Thioredoxin poses an awkward chemical problem for a binder. Around its active-site cysteines, an exposed tryptophan, prolines and stretches of open backbone lie close to charged side chains. A partner has to cover the nonpolar patches while making up for any water it strips from the polar ones.

The target is a thioredoxin from Alphaproteobacteria: MSNLVSISDSDFEVQAIRSDLPVLLDFTASWCAPCKALLPALEDVAAAVAGRGRILKIDVDDNPDLAKRFEVRGVPTLILMKDGEVKERLMGQHSRGKLLAKFEQYIEEAN

The starting binder is a 122-residue nanobody: QVQLVESGGGSAQPGGSLRLSCAVSGSNLDKSPYGWFRQAPGKQRELVARIISDGDEPNYADSVKGRFTISRDNGWNTVYLQSNSLKPEDSAVYYCNVAKGSYPDMVYPQYWGQGTQVTVSS

The two are predicted to dock like this:
């Protein structure tokens, strides 16, 4: 069972924009093999930052307008947000360590 | 360079049928996921159907299940949407989509056609 929360257009504002915590958006698709390969790293990061940050999955087939809003032209695309602002944009495969370090940077930056 | 051109749109009566076609140009698309999306005026774009080359069953929106069928030819140069039992609610611009893998970066860029209008009289 994945610890990652899936969201849609309908709950995006509350879950991501109005979040008190840094949020990593995982733009993904069911047909995307590299997205599936990334999931173990994302689950590890989600567990490591639990209570201090959130990882939210957004399926681009279910949410094409949300993907367009963030200019997501391919999957996987990871977007780190804090205080309703985009802070980082990462495309493709990334290691658990890199993702965690990026996330931890904005947790510490939250003052 | 991937290019997609939709055709087969037009007007239909309720209960009628249209067959949408998407001509795809580009190389190495044999295993790429193809899809059809649609957008009615004032509404968000929505997935209609997705087909994946490796034997997976097509995925359909609940609103079109049993009425629409996505398929592709053996050469993967053309994708079809057979749209049966049409309803006024099916009126929209229909867009063809393909996601092509990029193995060095492990990213699936997506490409879109310009769209074809389907109008079902009320």
């Amino acid at each position: 069972m994945s610890n990652l929360v899936s969201i849609s257009d309908s709950d995006f504002e509350v879950q991501a924009i109005r979040s008190d915590l840094p949020v990593l958006l995982d733009f993904t698709a069911s047909w995307c093999a590299p997205c599936k390969a990334l999931l173990p790293a994302l689950e590890d990061v989600a567990a490591a930052v639990a209570g201090r940050g959130r990882i939210l999955k957004i399926d681009v087939d279910d949410n094409p307008d949300l993907a367009k809003r963030f200019e997501v032209r391919g999957v996987p695309t990871l977007i780190l947000m804090k205080d309703g602002e985009v802070k980082e944009r990462l495309m493709g495969q990334h290691s658990r360590g890199k993702l965690l370090a990026k996330f931890e940077q904005y947790i510490e930056e939250a003052n | 360079q991937v290019q997609l051109v939709e055709s087969g749109g037009g007007s239909a009566q309720p209960g009628g049928s249209l067959r949408l076609s998407c001509a795809v140009s580009g190389s190495n698309l044999d295993k790429s996921p193809y899809g059809w999306f649609r957008q009615a005026p004032g509404k968000q774009r929505e997935l209609v159907a997705r087909i994946i080359s490796d034997g997976d069953e097509p995925n359909y929106a609940d609103s079109v299940k049993g009425r629409f069928t996505i398929s592709r030819d053996n050469g993967w140069n053309t994708v079809y949407l057979q749209s049966n039992s049409l309803k006024p609610e099916d009126s929209a611009v229909y867009y063809c989509n393909v996601a092509k893998g990029s193995y060095p970066d492990m990213v699936y860029p997506q490409y879109w056609g310009q769209g074809t209008q389907v109008t079902v009289s009320s």

Residues are numbered sequentially along each chain, without an antibody numbering scheme. Every complex here is a computed model, and every binding outcome is a prediction rather than a measurement. Each mutant is made from the running best and compared with it. Swaps are always in the binder.

## Mutant 1: Gln110Glu

Gln110, in CDR3, rests against the target's Trp31 and forms a backbone-to-backbone hydrogen bond with its Arg73. Does the binder attach better after Gln110Glu?

Prediction: No, it attaches far less well, and the starting design stays. The model finds no reliable placement for the mutant. Glutamate has nearly the shape of glutamine, so the likely cost is a negative charge partly buried against the tryptophan.

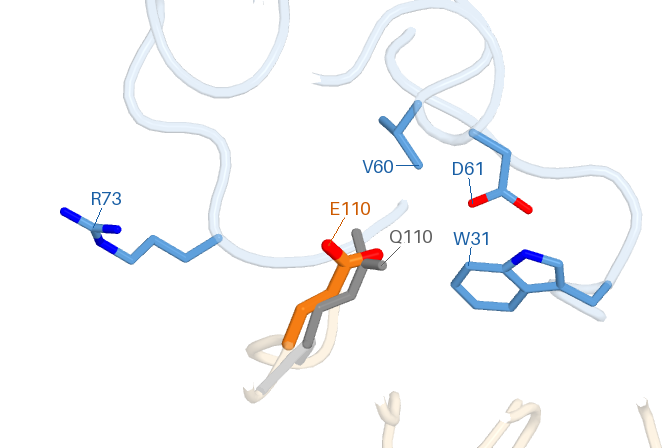
Gln110Glu laid onto the earlier pose near Trp31, Val60, Asp61 and Arg73, with the old side chain gray, the new one orange and target residues blue. In every panel, a dashed line is a polar contact in that particular model; some don't hold up in repeat predictions, and the text doesn't count them.

## Mutant 2: Gly101Phe

Gly101, in CDR3, has no steady contact with the target. Suppose Gly101Phe is introduced: what happens to binding?

Prediction: It likely improves greatly, and this mutant becomes the running best. Phe101 lies against the target's Pro34, while the binder's Val107 gains contact with target Val75 and its Tyr108 with target Cys32. Aromatic rings pair well with proline, and this one may also settle the rest of the loop.

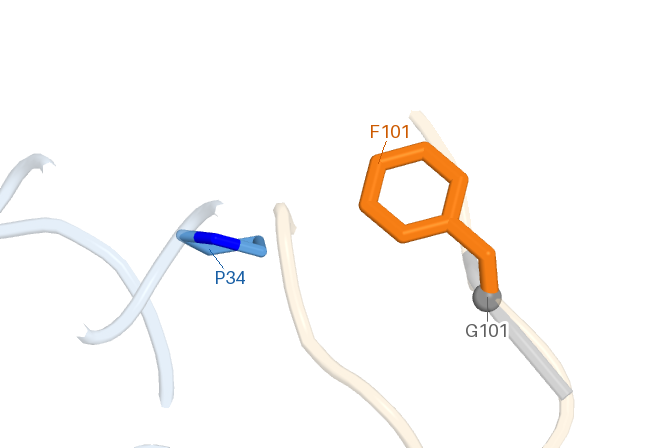
Gly101Phe beside the target's Pro34.

## Mutant 3: Gln110Leu

Gln110 meets the target's Trp31 and hydrogen-bonds to Arg73 through the backbone. Does Gln110Leu make a better or a worse binder?

Prediction: Neither; it stays comparable, so Gln110 is retained. Leucine keeps both interactions and also leans on the target's Arg73 and Gly74. The amide seems dispensable, which supports the idea that charge is the trouble with glutamate.

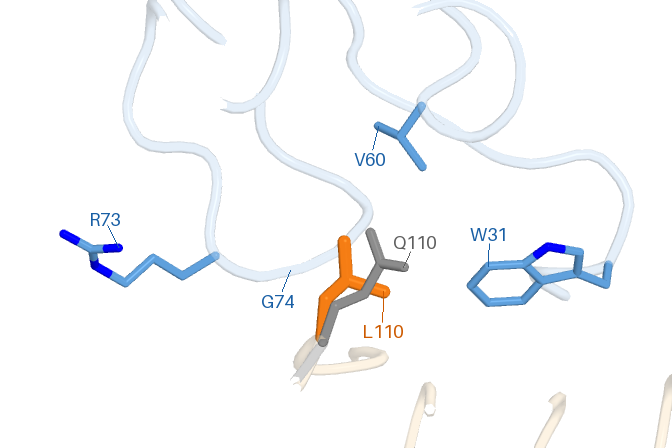
Gln110Leu among the target's Trp31, Val60, Arg73 and Gly74.

## Mutant 4: Val107Met

Val107, in CDR3, sits against the target's Gly74, Val75 and Met91. Is attachment stronger after Val107Met?

Prediction: No, it is about as before, and valine stays. Methionine holds the same contacts and reaches the target's Gly92. The extra surface may only repay the cost of ordering a more flexible side chain.

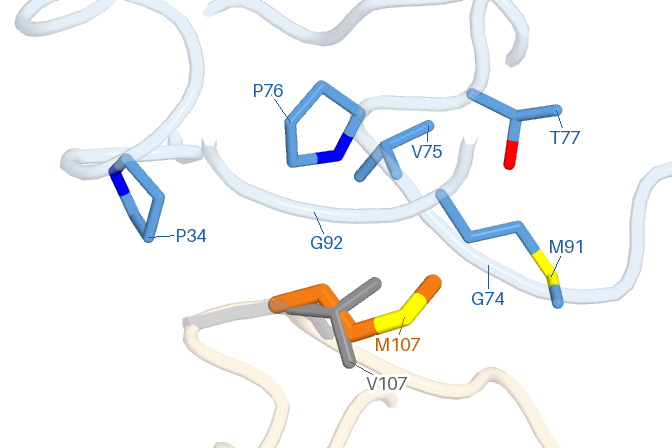
Val107Met with target residues including Gly74, Val75, Met91 and Gly92.

## Mutant 5: Pro33Leu

The binder's Pro33, in CDR1, lies against the target's Trp31. If Pro33Leu is introduced, how does binding respond?

Prediction: It probably weakens sharply, so the swap is dropped. No trustworthy complex emerges. Leucine is also nonpolar, which suggests that proline's compact shape, or its restraint on the backbone, matters here.

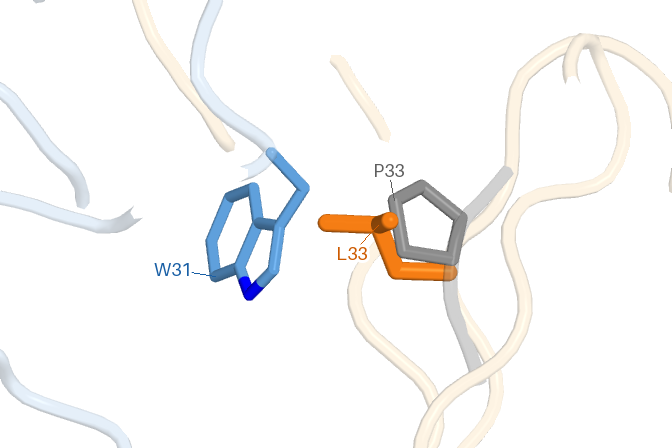
Pro33Leu next to the target's Trp31.

## Mutant 6: Tyr108Phe

Tyr108, in CDR3, covers the target's Trp31, Cys32 and Pro34 and forms a backbone-to-backbone hydrogen bond with its Val75. Is the binder better or worse with Tyr108Phe?

Prediction: A worse binder, and tyrosine stays. Phenylalanine preserves all these contacts, so they do not explain the loss. The hydroxyl may help in this setting, but it has no identified partner.

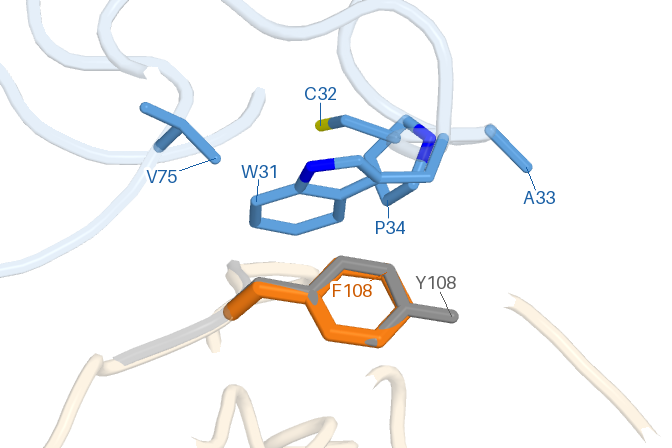
Tyr108Phe near the target's Trp31, Cys32, Pro34 and Val75.

## Mutant 7: Asp105Glu

Asp105, in CDR3, only grazes the target's Gly92 and Gln93. Does Asp105Glu help the binder attach?

Prediction: No, it attaches about as before, and the running best is unchanged. Glutamate brushes the same residues. At the rim of the interface, either acid probably remains mostly in water.

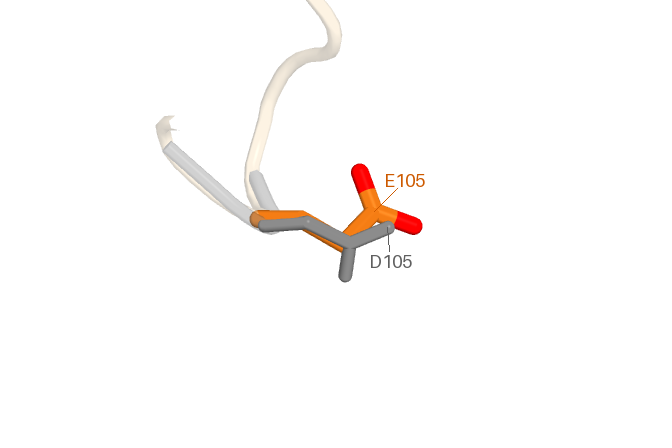
Asp105Glu, with no target residue close enough to be drawn.

## Mutant 8: Pro109Leu

Pro109, in CDR3, makes glancing contact with the target's Arg73 and Gly74. Suppose it is changed by Pro109Leu: what becomes of binding?

Prediction: It likely improves, and the running best now carries Gly101Phe/Pro109Leu. Leucine's own contact is just as faint, but the binder's Val107 gains the target's Pro76 while its Met106 eases away from target Gln93. Removing the proline ring may let the loop seat itself differently, making the benefit indirect.

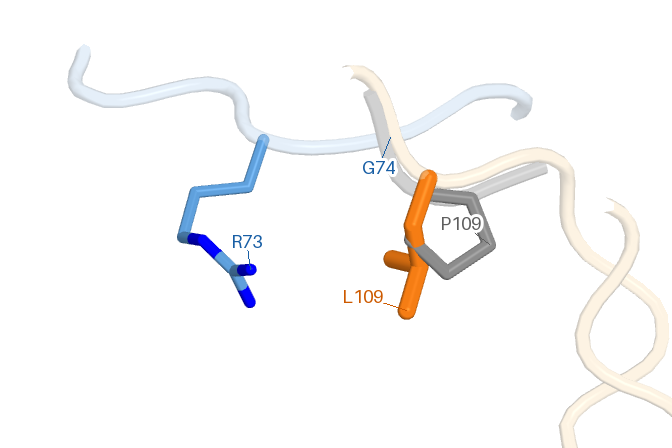
Pro109Leu beside the target's Arg73 and Gly74.

## Mutant 9: Met106Gly

Met106, in CDR3, now just skims the target's Pro34, Pro76, Gly92 and Gln93. Does Met106Gly give a better binder or a worse one?

Prediction: Neither; it is comparable, and methionine is kept. Glycine remains loosely near all of these except Gln93. Since the whole side chain can go, it seems to contribute little.

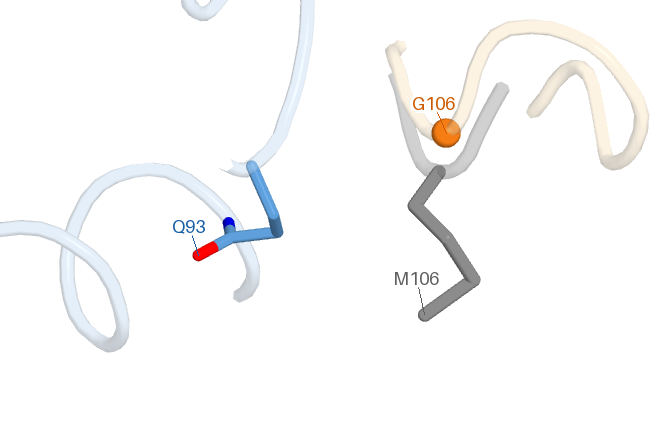
Met106Gly near the target's Gln93.

## Mutant 10: Tyr108Val

Tyr108 spans the target's Trp31, Cys32 and Pro34, with its backbone bonded to Val75. Does the binder hold on better after Tyr108Val?

Prediction: No, it holds less well, and the swap is discarded. Valine keeps those partners, but the binder's Val107 loses target Pro76 and its Met106 returns to target Gln93. A small side chain can touch the same residues as a ring while probably covering less of them.

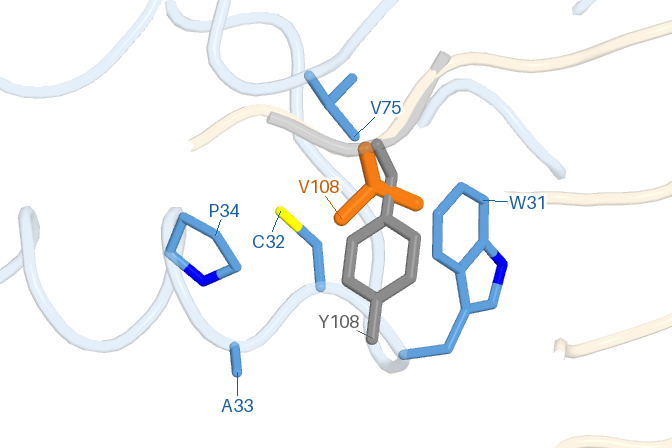
Tyr108Val with the target's Trp31, Cys32, Pro34 and Val75.

## Mutant 11: Tyr111Pro

Tyr111, at the end of CDR3, makes no lasting contact with the target. What would Tyr111Pro do to binding?

Prediction: It would probably weaken it severely, so Tyr111 remains. The mutant cannot be placed with confidence. Proline removes a backbone NH and restricts the chain, which may distort the adjoining stretch that bonds to the target. Losing the tyrosine ring could also unsettle the nanobody itself.

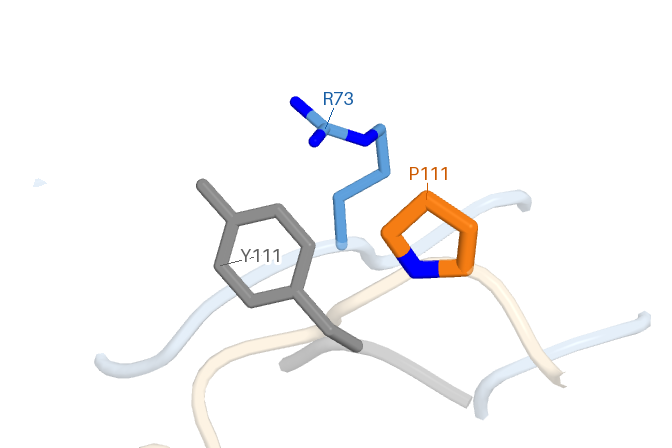
Tyr111Pro laid onto the earlier pose, near the target's Arg73.

## Mutant 12: Asp105Tyr

In the running best, Asp105 only brushes the target's Gly92. Is the binder improved or worsened by Asp105Tyr?

Prediction: Neither; it stays comparable, and aspartate is retained. Tyr105 forms a backbone-to-backbone hydrogen bond with the target's Gln93. An exposed bond of this kind may gain little over bonding to water, and the position appears tolerant of very different side chains.

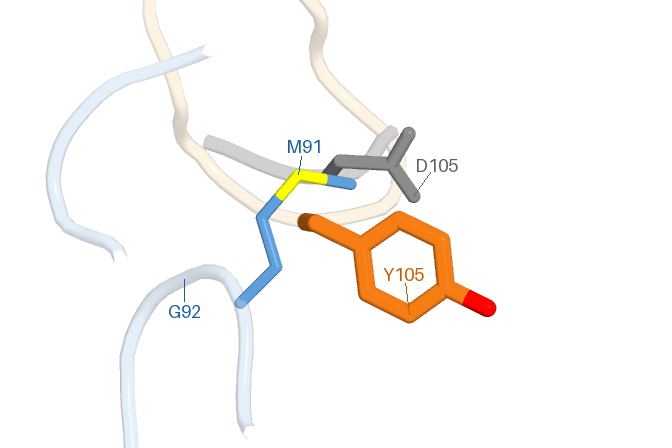
Asp105Tyr near the target's Met91 and Gly92.

## Mutant 13: Arg50Gly

Arg50, in CDR2, lies along the target's Trp31 and forms a salt bridge with its Asp61. Does the binder attach more firmly after Arg50Gly?

Prediction: No, it attaches less well, and arginine stays. Glycine has no steady contact, and the binder's Gln44, Leu47 and Val107 lose their hold on the target's Asp65, Asp61 and Pro76, respectively. Arginine probably anchors this side by serving both the ring and the acid, though this swap cannot separate those roles.

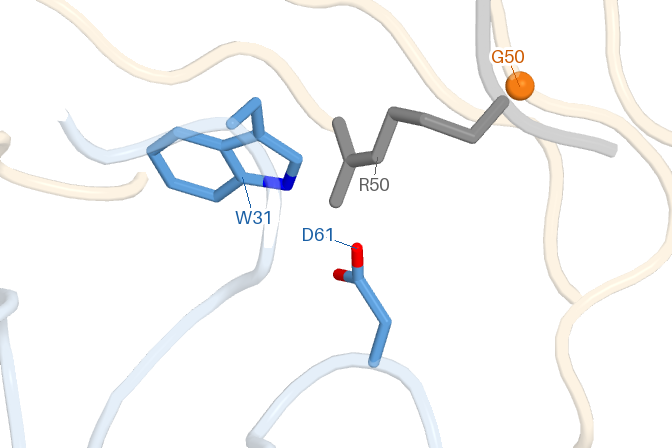
Arg50Gly with the target's Trp31 and Asp61.

## Mutant 14: Tyr108Arg

Tyr108 rests on the target's Trp31, Cys32 and Pro34 and bonds to the backbone of Val75. Suppose Tyr108Arg is made: how does binding fare?

Prediction: It probably weakens drastically, and the running best stands. The model yields no dependable arrangement. Arginine can lie against tryptophan, as it does at binder position 50, but here it likely brings charge into a nonpolar patch with no acid to balance it.

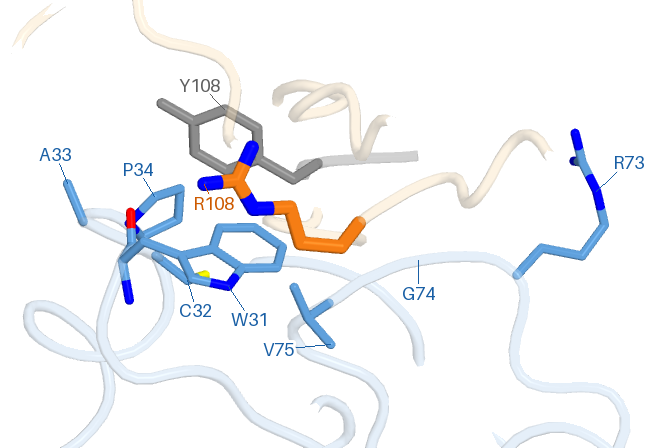
Tyr108Arg laid onto the earlier pose, with target residues including Trp31, Cys32, Pro34 and Val75.

## Mutant 15: Tyr108Thr

Tyr108 again starts against the target's Trp31, Cys32 and Pro34, bonded to Val75. Does Tyr108Thr produce a better or a worse binder?

Prediction: A worse one, so it is not carried forward. Threonine keeps Trp31 and the backbone bond but gives up Cys32 and Pro34, and the binder's Val107 trades target Pro76 for Gly74. A hydroxyl on a short side chain seems a poor substitute for the ring's broad surface.

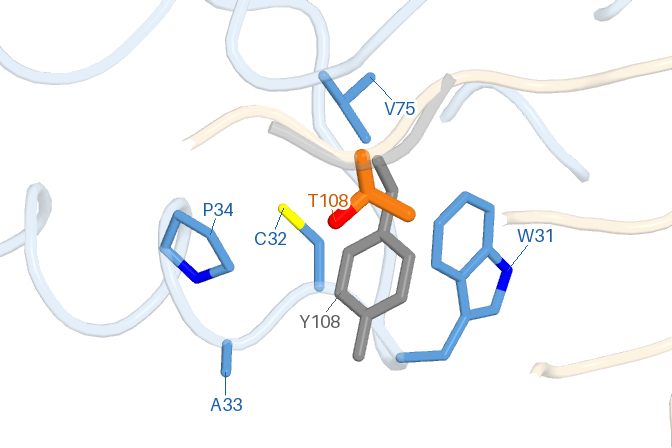
Tyr108Thr beside the target's Trp31, Cys32, Pro34 and Val75.

## Mutant 16: Tyr108Ile

The ring of Tyr108 meets the target's Trp31, Cys32 and Pro34, and its backbone meets Val75. Is attachment better after Tyr108Ile?

Prediction: No, it is poorer, and tyrosine is kept. Isoleucine maintains these interactions, yet the binder's Val107 again loses target Pro76. Being nonpolar appears insufficient: like valine and threonine, isoleucine branches next to the backbone and lacks a flat face.

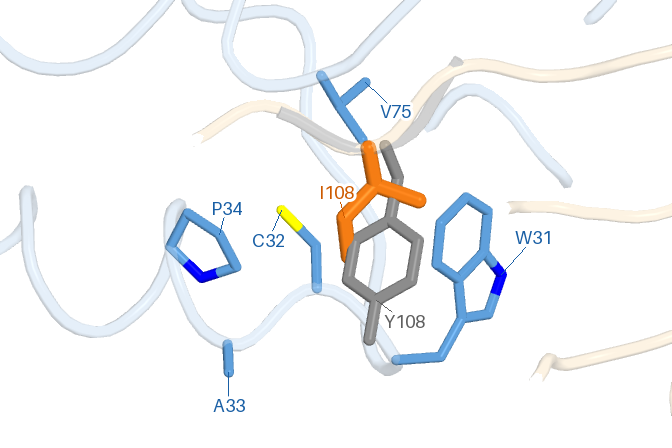
Tyr108Ile against the target's Trp31, Cys32, Pro34 and Val75.

## Mutant 17: Tyr108Phe

Tyr108 has the same target partners as before (Trp31, Cys32, Pro34 and Val75), but now has Leu109 as its neighbor. What happens to binding if Tyr108Phe is introduced here?

Prediction: Probably little change at all, and Tyr108 stays. Phenylalanine preserves every contact. The same swap is unfavorable alongside Pro109, and the contacts do not explain the difference. The ring thus seems to matter more consistently than the hydroxyl.

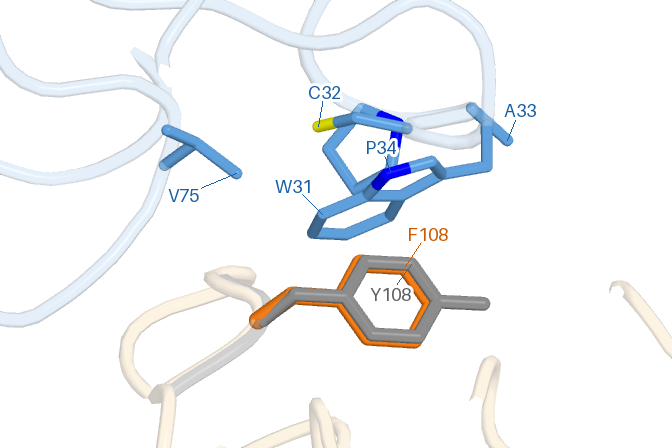
Tyr108Phe with the target's Trp31, Cys32, Pro34 and Val75.

## Mutant 18: Pro33Tyr

The binder's Pro33 still rests against the target's Trp31. Does Pro33Tyr leave the binder better or worse?

Prediction: Far worse, so proline remains. As with leucine, no credible complex is found. Both replacements are bulkier and both free the backbone, so crowding at Trp31 and a reshaped CDR1 are each plausible.

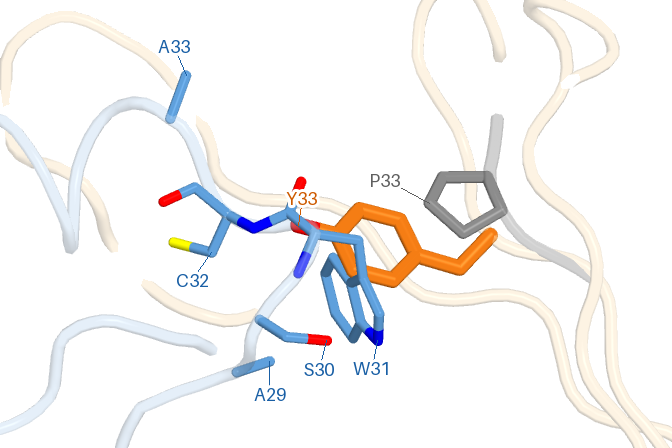
Pro33Tyr laid onto the earlier pose, beside the target's Ser30, Trp31 and Cys32.

## Mutant 19: Phe101Gly

Phe101 lies against the target's Pro34. With Leu109 in place, does the binder attach better after Phe101Gly?

Prediction: No, it attaches less well, and phenylalanine is kept. Glycine has no steady contact, the binder's Val107 loses target Pro76, and its Met106 regains target Gln93. The ring appears to help with either residue at position 109, probably by covering Pro34 and steadying the loop.

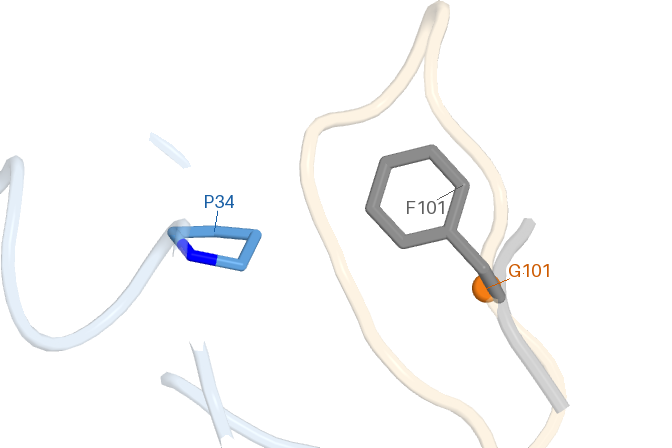
Phe101Gly beside the target's Pro34.

## What this target wants

The best design overall carries Gly101Phe/Pro109Leu. It is predicted to bind far better than the starting nanobody, and its interface is modeled with confidence.

Its sequence is: QVQLVESGGGSAQPGGSLRLSCAVSGSNLDKSPYGWFRQAPGKQRELVARIISDGDEPNYADSVKGRFTISRDNGWNTVYLQSNSLKPEDSAVYYCNVAKFSYPDMVYLQYWGQGTQVTVSS

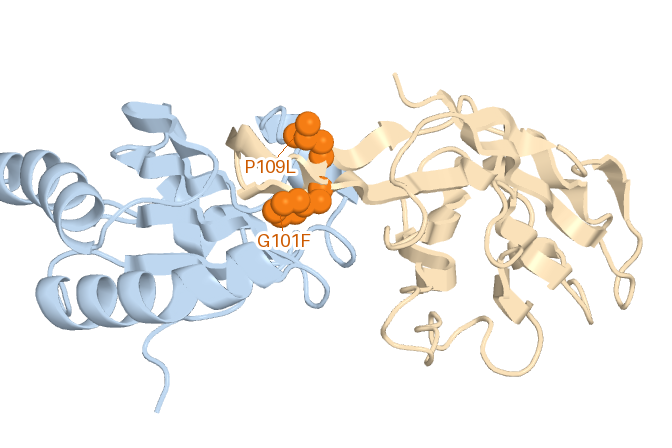
The whole final complex, with the target pale blue, the binder pale orange and the side chains that differ from the start as orange spheres.

The predictions favor a binder that surrounds the target's Trp31, here with Pro33, Arg50, Ile52, Ala99, Tyr108 and Gln110, and covers the target's Pro34 with aromatic rings. At binder position 101 they favor phenylalanine over glycine. At 108 they favor an aromatic ring, with tyrosine the safer choice. Position 33 does best with proline, and 50 with an arginine that pairs with target Asp61.

The CDR3 backbone also carries the interface, bonding from positions 108 and 110 to the target's Val75 and Arg73. Around those bonds, the models favor leucine over proline at 109 and accept valine or methionine at 107 and uncharged glutamine or leucine at 110. Positions 105 and 106 look permissive. Framework residues Phe37, Gln44, Arg45 and Leu47 meet the patch formed by the target's Asp9, Asp61, Pro64 and Asp65, but their preferences are untested.

The predictions disfavor bulky replacements at 33, arginine or short branched side chains at 108, glutamate at 110, proline at 111, and removal of the side chain at 50 or 101. Extra contacts at the rim do not by themselves improve predicted binding.